Substitutions in a minibinder against a YdhG-like domain-containing protein

The target is a YdhG-like domain-containing protein from Actinomycetes.

Target sequence: MSAYDQWLAEVPSELKRQKLTEILQWIQRSYPDLTVEIKWKQPMFIDPEGHFIIAFSYSKPNILVAPEGYLIEQFSEKIIAAGYSHGKKLMRIGDNQAVDYDLLSDFIETNLKVRKGTVGFWHKS

Starting binder sequence: MENAKEMSAEELLFYLTLQGPEAEENPEIFREAIRILKEGGSEAFIDFVRARGLQELFELNVED

The two are predicted to dock like this:
Amino acid sequence: MSAYDQWLAEVPSELKRQKLTEILQWIQRSYPDLTVEIKWKQPMFIDPEGHFIIAFSYSKPNILVAPEGYLIEQFSEKIIAAGYSHGKKLMRIGDNQAVDYDLLSDFIETNLKVRKGTVGFWHKS
Amino acid sequence: MENAKEMSAEELLFYLTLQGPEAEENPEIFREAIRILKEGGSEAFIDFVRARGLQELFELNVED
């Protein structure tokens, strides 16, 4: 039983719930040193040094991905190439779009590398 | 700035929870903003931001 099981049960769409479950479980398997917490009713992955790494939510048409704003900016071309829209802090994966796990790895691994040895929950430029 | 009128209530809520440093410095206003968004939706939240002049704090544009 995972920290996000109750959060997933509240997702109204079975398709969206299945996609979110797959994403969250994939992160835990691929990055076992990350801890997942529910903060402000949102699943957040945190590294062993206490840094925010990536968070997830959803809206009616989308899965929402928040890797931190500087990573959105850095990977904007890859985000667009994957077919996703984004703002400054959020990336949107439509319900009918495949999840680009290479892009998620780019977010997670870059944030882990940049944040290693720093202080603070959030990245500060 | 992101445009709050182009974001759903769910997107706005998620966005606000990710403003950690600003929320730590301004905890009561962020809690109030989240409450207003949950209770009154995007329109109430946008009115609140505009009326209080919080566009720079939240890094949100609330005009078309």

Every structure and outcome here is a model's prediction, and none has been checked by experiment.

Step 1. The substitution is F to T at position 14, in the binder's first helix. F14 rests against target Q42, A55, F56, S57, L64, A66 and L90, mostly strand residues. As far as binding goes, the change is predicted to be highly detrimental, and the starting design remains the current lead. The variant cannot be placed reliably on the target. Threonine is probably too small and polar to cover this broad, largely nonpolar patch.

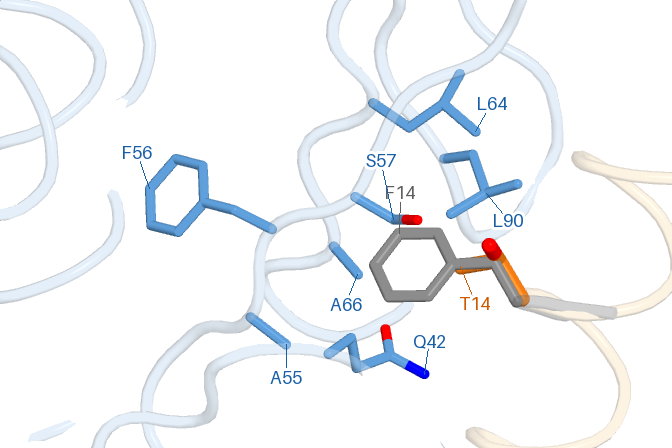
F to T at binder position 14, with the old side chain gray, the new one orange, and target residues including F56, L64 and L90 blue. Only one of the repeated predictions is pictured each time, with dashes for its possible hydrogen bonds; the text goes by what most predictions agree on, which may be fewer bonds.

Step 2. Binder T17, in the same helix, lies against target W40 and goes from T to P. The predicted verdict is an improved binder, which becomes the current lead. P17 still meets W40, and binder F14 now also reaches target V65. Proline's nonpolar ring may suit the tryptophan, or its constrained backbone may seat the helix better.

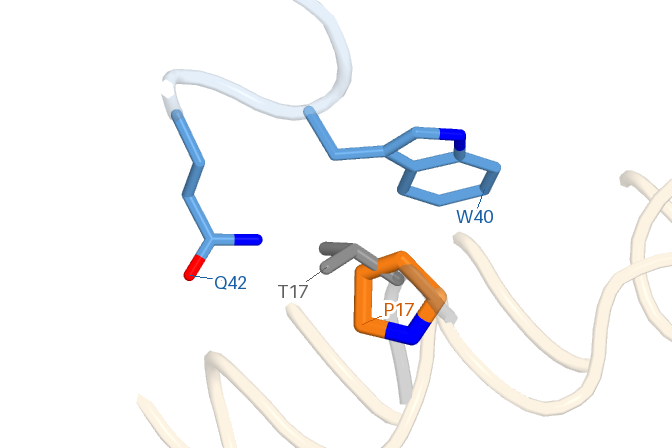
T to P at binder position 17, with target W40 and Q42.

Step 3. Next comes K to R at position 38, in the third helix, where the binder's lysine sits near the like charge of target K41. Predicted binding is on par with that of the current lead, so the substitution is not kept. R38 makes contact with K41, and binder E2 gains a hydrogen bond to the backbone of target K89. The charge repulsion remains, however, and these additions seem to count for little.

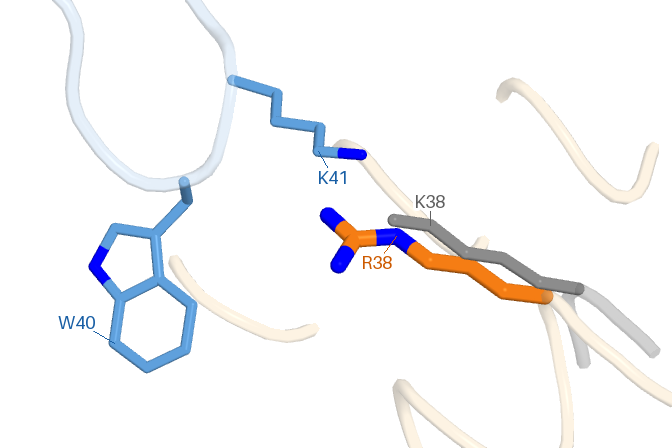
K to R at binder position 38, with target W40 and K41.

Step 4. Two substitutions come together, F to I at position 14 and P to S at position 21. Binder F14 covers the strand patch, and P21 touches target W122. In the model, the pair seems to hurt binding badly and is dropped. No dependable complex emerges. Isoleucine may be a poor stand-in for a flat ring, as step 1 would suggest, but losing the proline could also contribute.

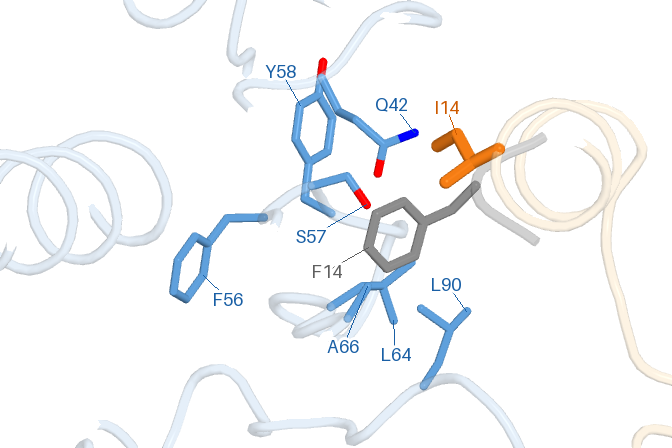
F to I at binder position 14, with target residues including F56, L64 and L90.

Step 5. Here we have E to A at position 2 and E to S at position 11. Binder E2 lies along target G87 and K88, hydrogen bonding to the K88 backbone, while E11 touches target L64 and forms a salt bridge with R92. The model expects binding to fall steeply, so the current lead stands. The variant's position is uncertain. Removing two acids that face a lysine- and arginine-rich surface is a plausible cause, though their shares cannot be separated.

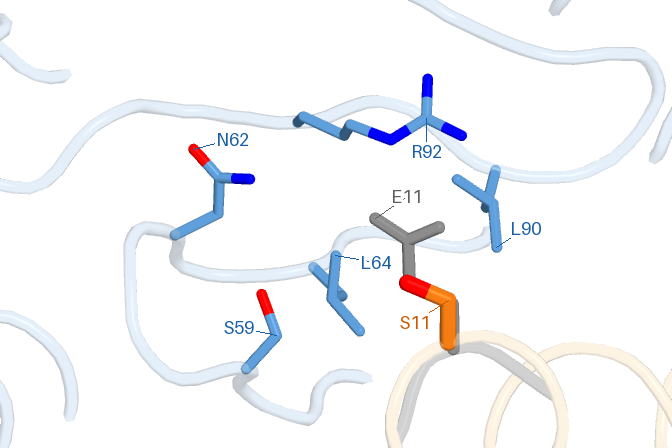
E to S at binder position 11, overlaid on the earlier design's pose, with target L64 and R92.

Step 6. This step combines E to I at position 10 with K to N at position 38. Binder E10 touches target S59 and hydrogen bonds to the K60 backbone, and K38 is near target K41. The combination is predicted to be very detrimental and is discarded. The model finds no convincing arrangement. Isoleucine's side chain cannot hydrogen bond, which may outweigh any relief from removing the charge at 38, but neither change is tested alone.

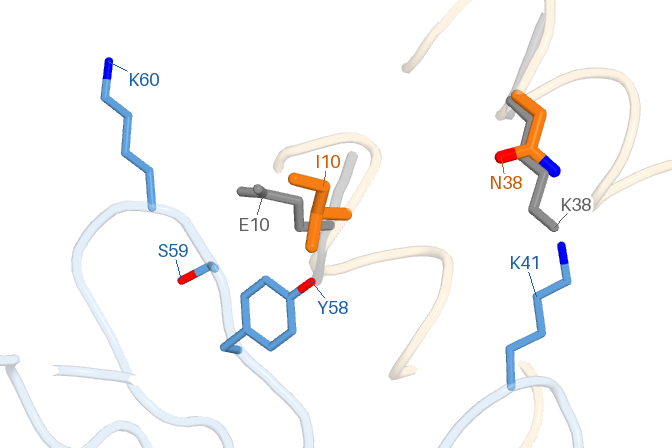
E to I at binder position 10 and K to N at 38, overlaid on the earlier design's pose, with target K41, S59 and K60.

Step 7. Binder I34, in the third helix, leans on target W40 and goes from I to Y. The computed verdict is a better binder, and it takes over as the current lead. Y34 keeps the contact and adds a hydrogen bond to the W40 backbone. Tyrosine probably suits this loop because it offers both a ring for the tryptophan and a hydroxyl for the main chain.

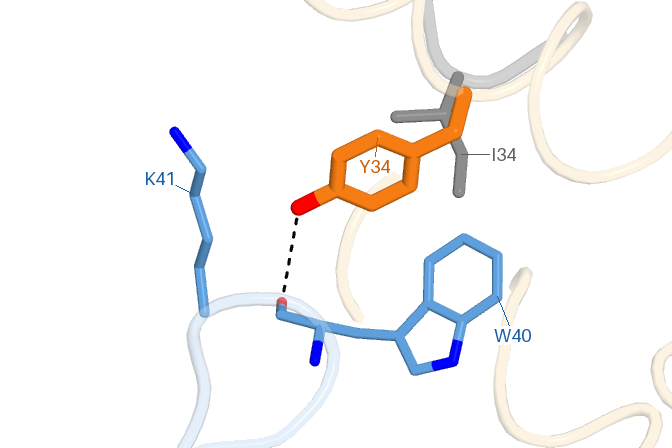
I to Y at binder position 34, with target W40 and K41.

Step 8. The substitution is E to N at position 2, where the binder's glutamate contacts target G87 and K88 and hydrogen bonds to the K88 backbone. Modelled binding is weaker than that of the current lead, so E2 stays. N2 only grazes those residues, and the hydrogen bond is gone. The shorter, neutral side chain probably lacks the reach and charge that this basic loop favors.

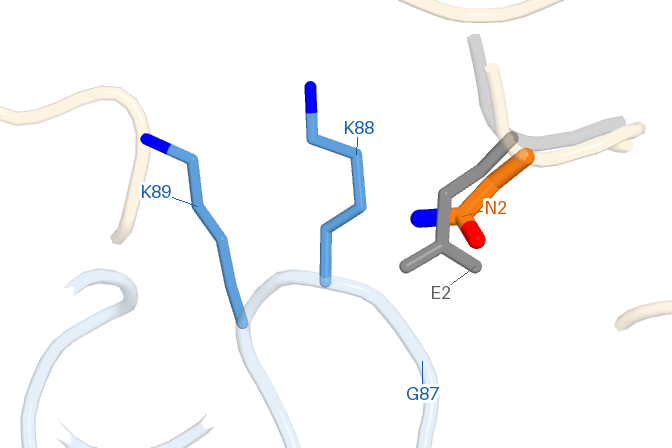
E to N at binder position 2, with target G87, K88 and K89.

Step 9. K to R at position 38 returns, now with E to D at position 59. Binder K38 is close to target K41, and E59, in a loop, forms a salt bridge with target K89. Together they seem to help predicted binding, and both enter the current lead. R38 again touches K41, while D59 pairs with target K88 instead of K89. The neutral result of step 3 hints that the shorter acid matters, but that test preceded Y34 and D59 is never tried alone, so the credit stays with the pair.

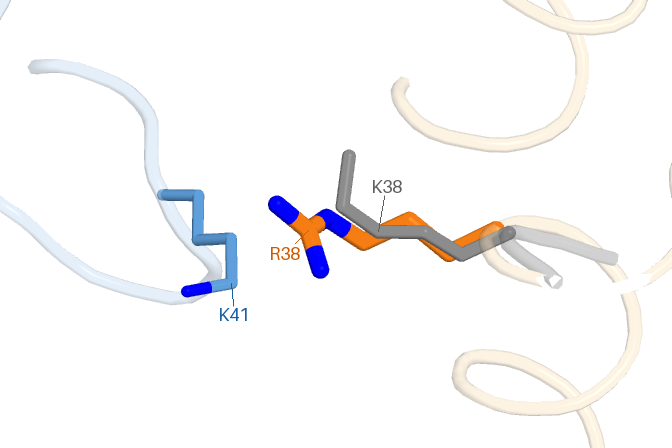
K to R at binder position 38, with target K41.

Step 10. Now we take P to F at position 17 and G to Q at position 20. Binder P17 sits against target W40, and G20 just brushes target W122. Binding is expected to drop sharply, and neither is kept. F17 reaches target K39, W40, M44 and F52, and Q20 meets W122. Yet the binder loses the hydrogen bond from E10 to K60, along with F14's contact with V65 and E24's with W122. The added bulk may shift the binder off its established seat.

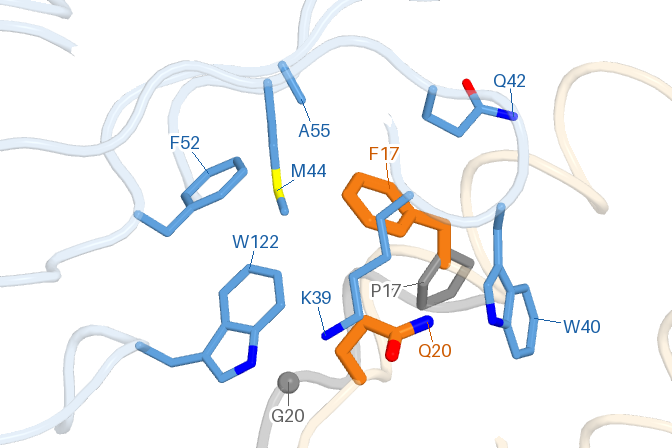
P to F at binder position 17 and G to Q at 20, with target residues including W40, M44, F52 and W122.

Step 11. The substitutions are E to R at position 11 and R to K at position 31. Binder E11 touches target L64 and pairs with R92, while R31 lies against target W40. The predicted effect is severely detrimental, leaving the current lead unchanged. No trustworthy pose is found. Putting a positive charge opposite R92 is the likelier cause, although the change at 31 may add to it.

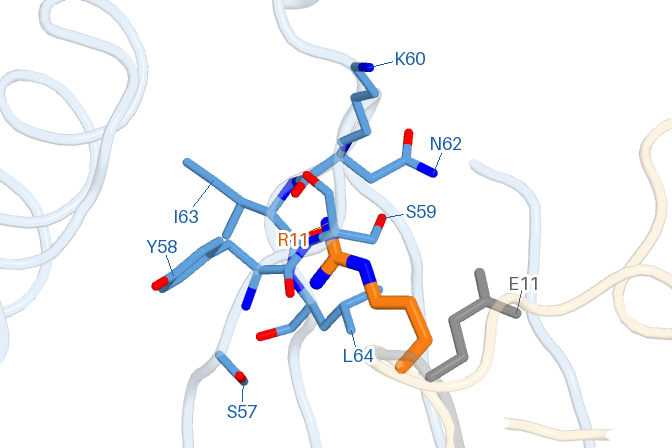
E to R at binder position 11, overlaid on the earlier design's pose, with target residues including S59, N62 and L64.

Step 12. This step pairs E to L at position 24 with D to G at position 59. Binder E24, in the second helix, touches target W122, and D59 pairs with target K88. The model's verdict is a greatly impaired binder, which is set aside. L24 still meets W122, but G59 has no stable contact, and binder R31 and R38 lose touch with target W40 and K41. The missing salt bridge may matter, as may the glutamate at 24.

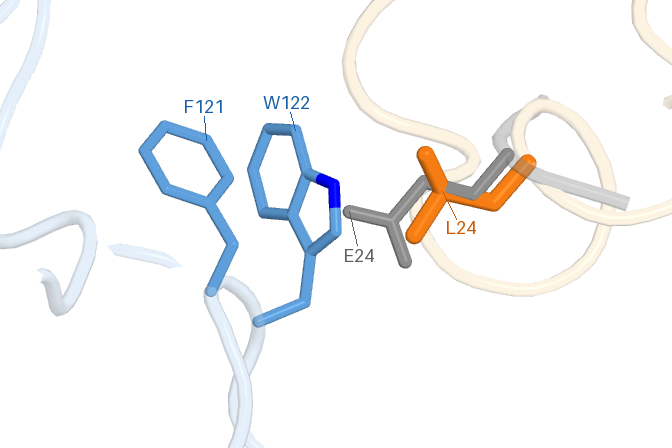
E to L at binder position 24, with target F121 and W122.

Step 13. We turn to F to Y at position 14 and R to Y at position 31. Binder F14 spans the strand patch, and R31 touches target W40. Computed binding is far weaker than that of the current lead, which is retained. Y14 keeps only target Q42 and S57, and Y31 finds no lasting partner. Binder L18 gains target L90, but Y34 loses its hydrogen bond. A hydroxyl may be unwelcome in the nonpolar patch, though position 31 could share the blame.

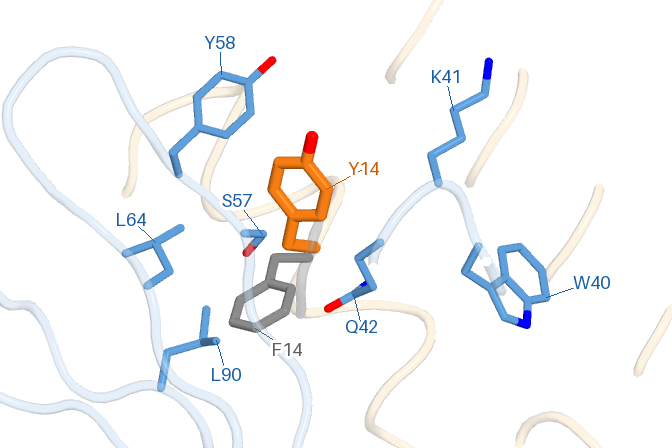
F to Y at binder position 14, with target residues including Q42, S57, L64 and L90.

Step 14. Binder E11, which touches target L64 and pairs with R92, goes from E to P. This seems to hurt predicted binding greatly, and E11 stays. The model cannot settle on a complex. Proline removes the salt bridge and may distort the helix. Serine and arginine here also accompanied large losses, so the missing acid is a plausible common cause.

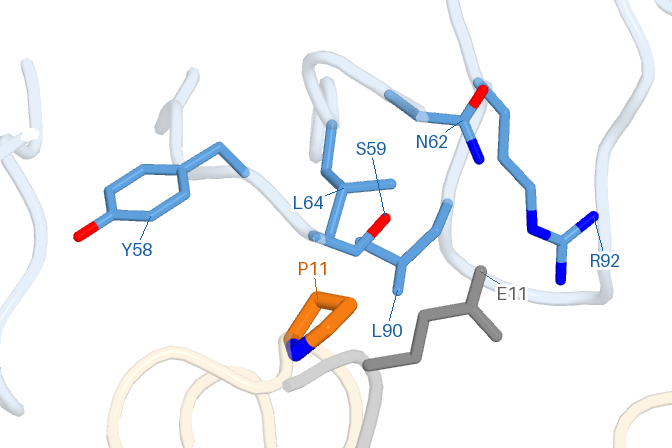
E to P at binder position 11, with target residues including L64 and R92.

Step 15. The substitution is E to A at position 24, where the binder's glutamate rests against target W122. The model expects a large fall in binding, so it is not adopted. A24 has no persistent contact, and binder R31 and Y34 no longer rest against target W40. E24 may help hold the binder against both tryptophans. Leucine kept the W122 contact in the much weaker variant of step 12, so contact alone may not be enough.

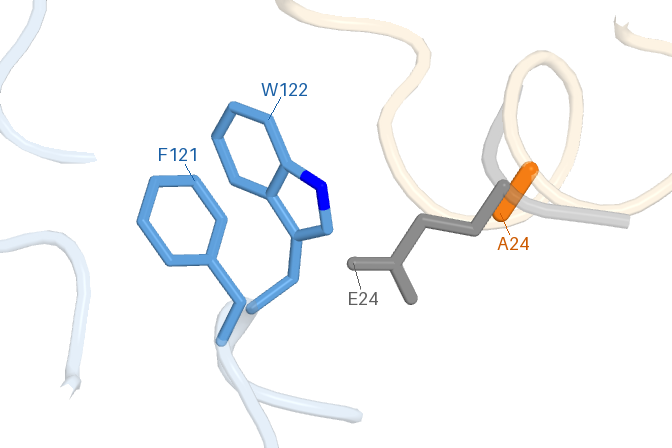
E to A at binder position 24, with target F121 and W122.

Step 16. Binder Y15, in the first helix, lies against target K89 and goes from Y to N. For binding, this is predicted to be strongly detrimental, and the current lead holds. The variant has no well-defined placement. An aromatic ring can cradle lysine's long side chain, which the small asparagine probably cannot.

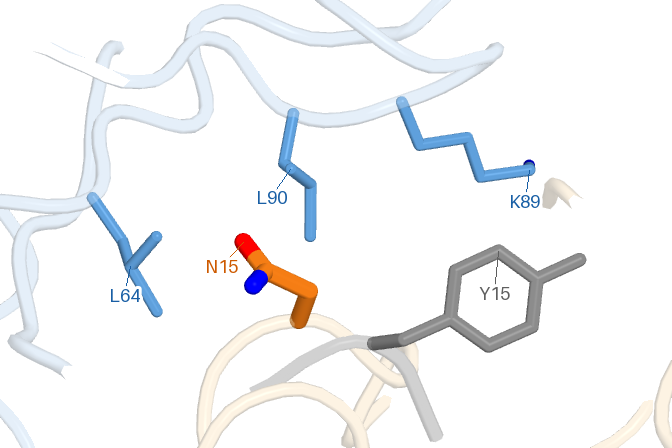
Y to N at binder position 15, overlaid on the earlier design's pose, with target L64, K89 and L90.

Step 17. Here P to A at position 17 accompanies Q to L at position 19. Binder P17 touches target W40, and Q19 skims target K89. The predicted verdict is a much poorer binder, and both are dropped. A17 and L19 keep similar contacts, but binder F14, E24 and R31 lose target V65, W122 and W40, respectively. The V65 contact arrived with proline and disappears in both variants that replace it, suggesting that P17 helps position the binder, although Q to L may contribute.

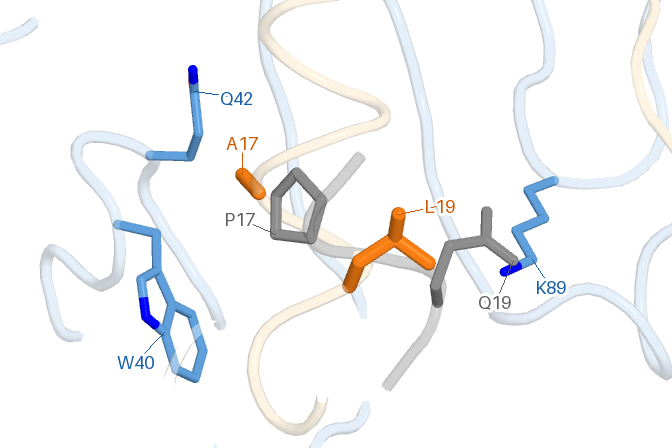
P to A at binder position 17 and Q to L at 19, with target W40, Q42 and K89.

Step 18. The substitution is S to P at position 8, a binder loop residue in only glancing contact with target S59. Predicted binding is much weaker than that of the current lead, so S8 stays. The complex is not confidently modelled. So slight a contact does not explain the loss, though serine may cap the start of the first helix in a way proline cannot.

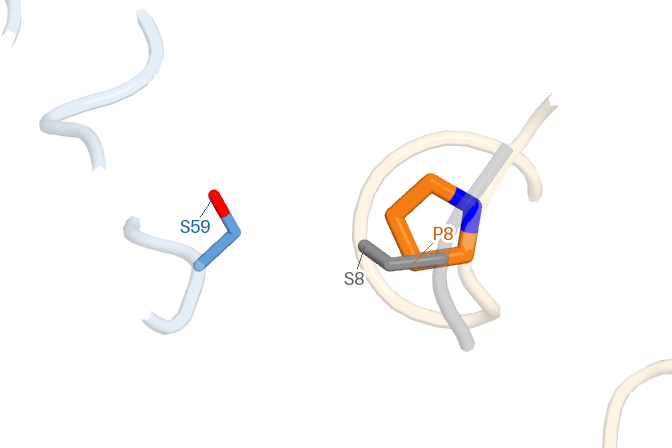
S to P at binder position 8, with target S59.

The best design overall is the lead from step 9, carrying T to P at position 17, I to Y at 34, K to R at 38 and E to D at 59. It is predicted to bind far better than the starting design, with a confidently modelled interface.

Final binder sequence: MENAKEMSAEELLFYLPLQGPEAEENPEIFREAYRILREGGSEAFIDFVRARGLQELFDLNVED

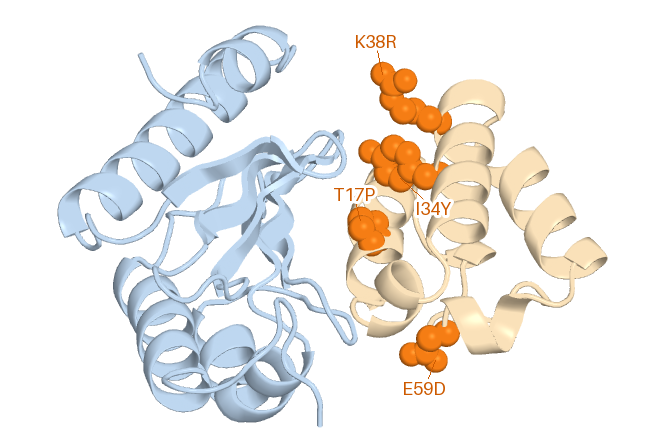
The final complex, with the target pale blue, the binder pale orange, and side chains that differ from the start as orange spheres.

The predictions favor a phenylalanine at binder position 14, spread over the target's strands around F56, L64 and L90, with Y15 and L18 beside it against target K89. At target W40, they favor a compact proline at 17 and a tyrosine at 34 that also hydrogen bonds to the backbone, with binder R31 alongside. Target W122 is met by binder L18, P21 and E24, and the glutamate is worth keeping.

The surrounding basic residues favor acids on the binder: E11 for target R92, E2 and D59 for K88, and E10 for the K60 backbone. Arginine at 38 is tolerated beside target K41 despite the like charge.

The predictions argue against smaller or more polar residues at 14 and 15, removing the acids, and proline at 8 or 11. They also caution against added bulk around 17 and 20, where new contacts come with the loss of established ones.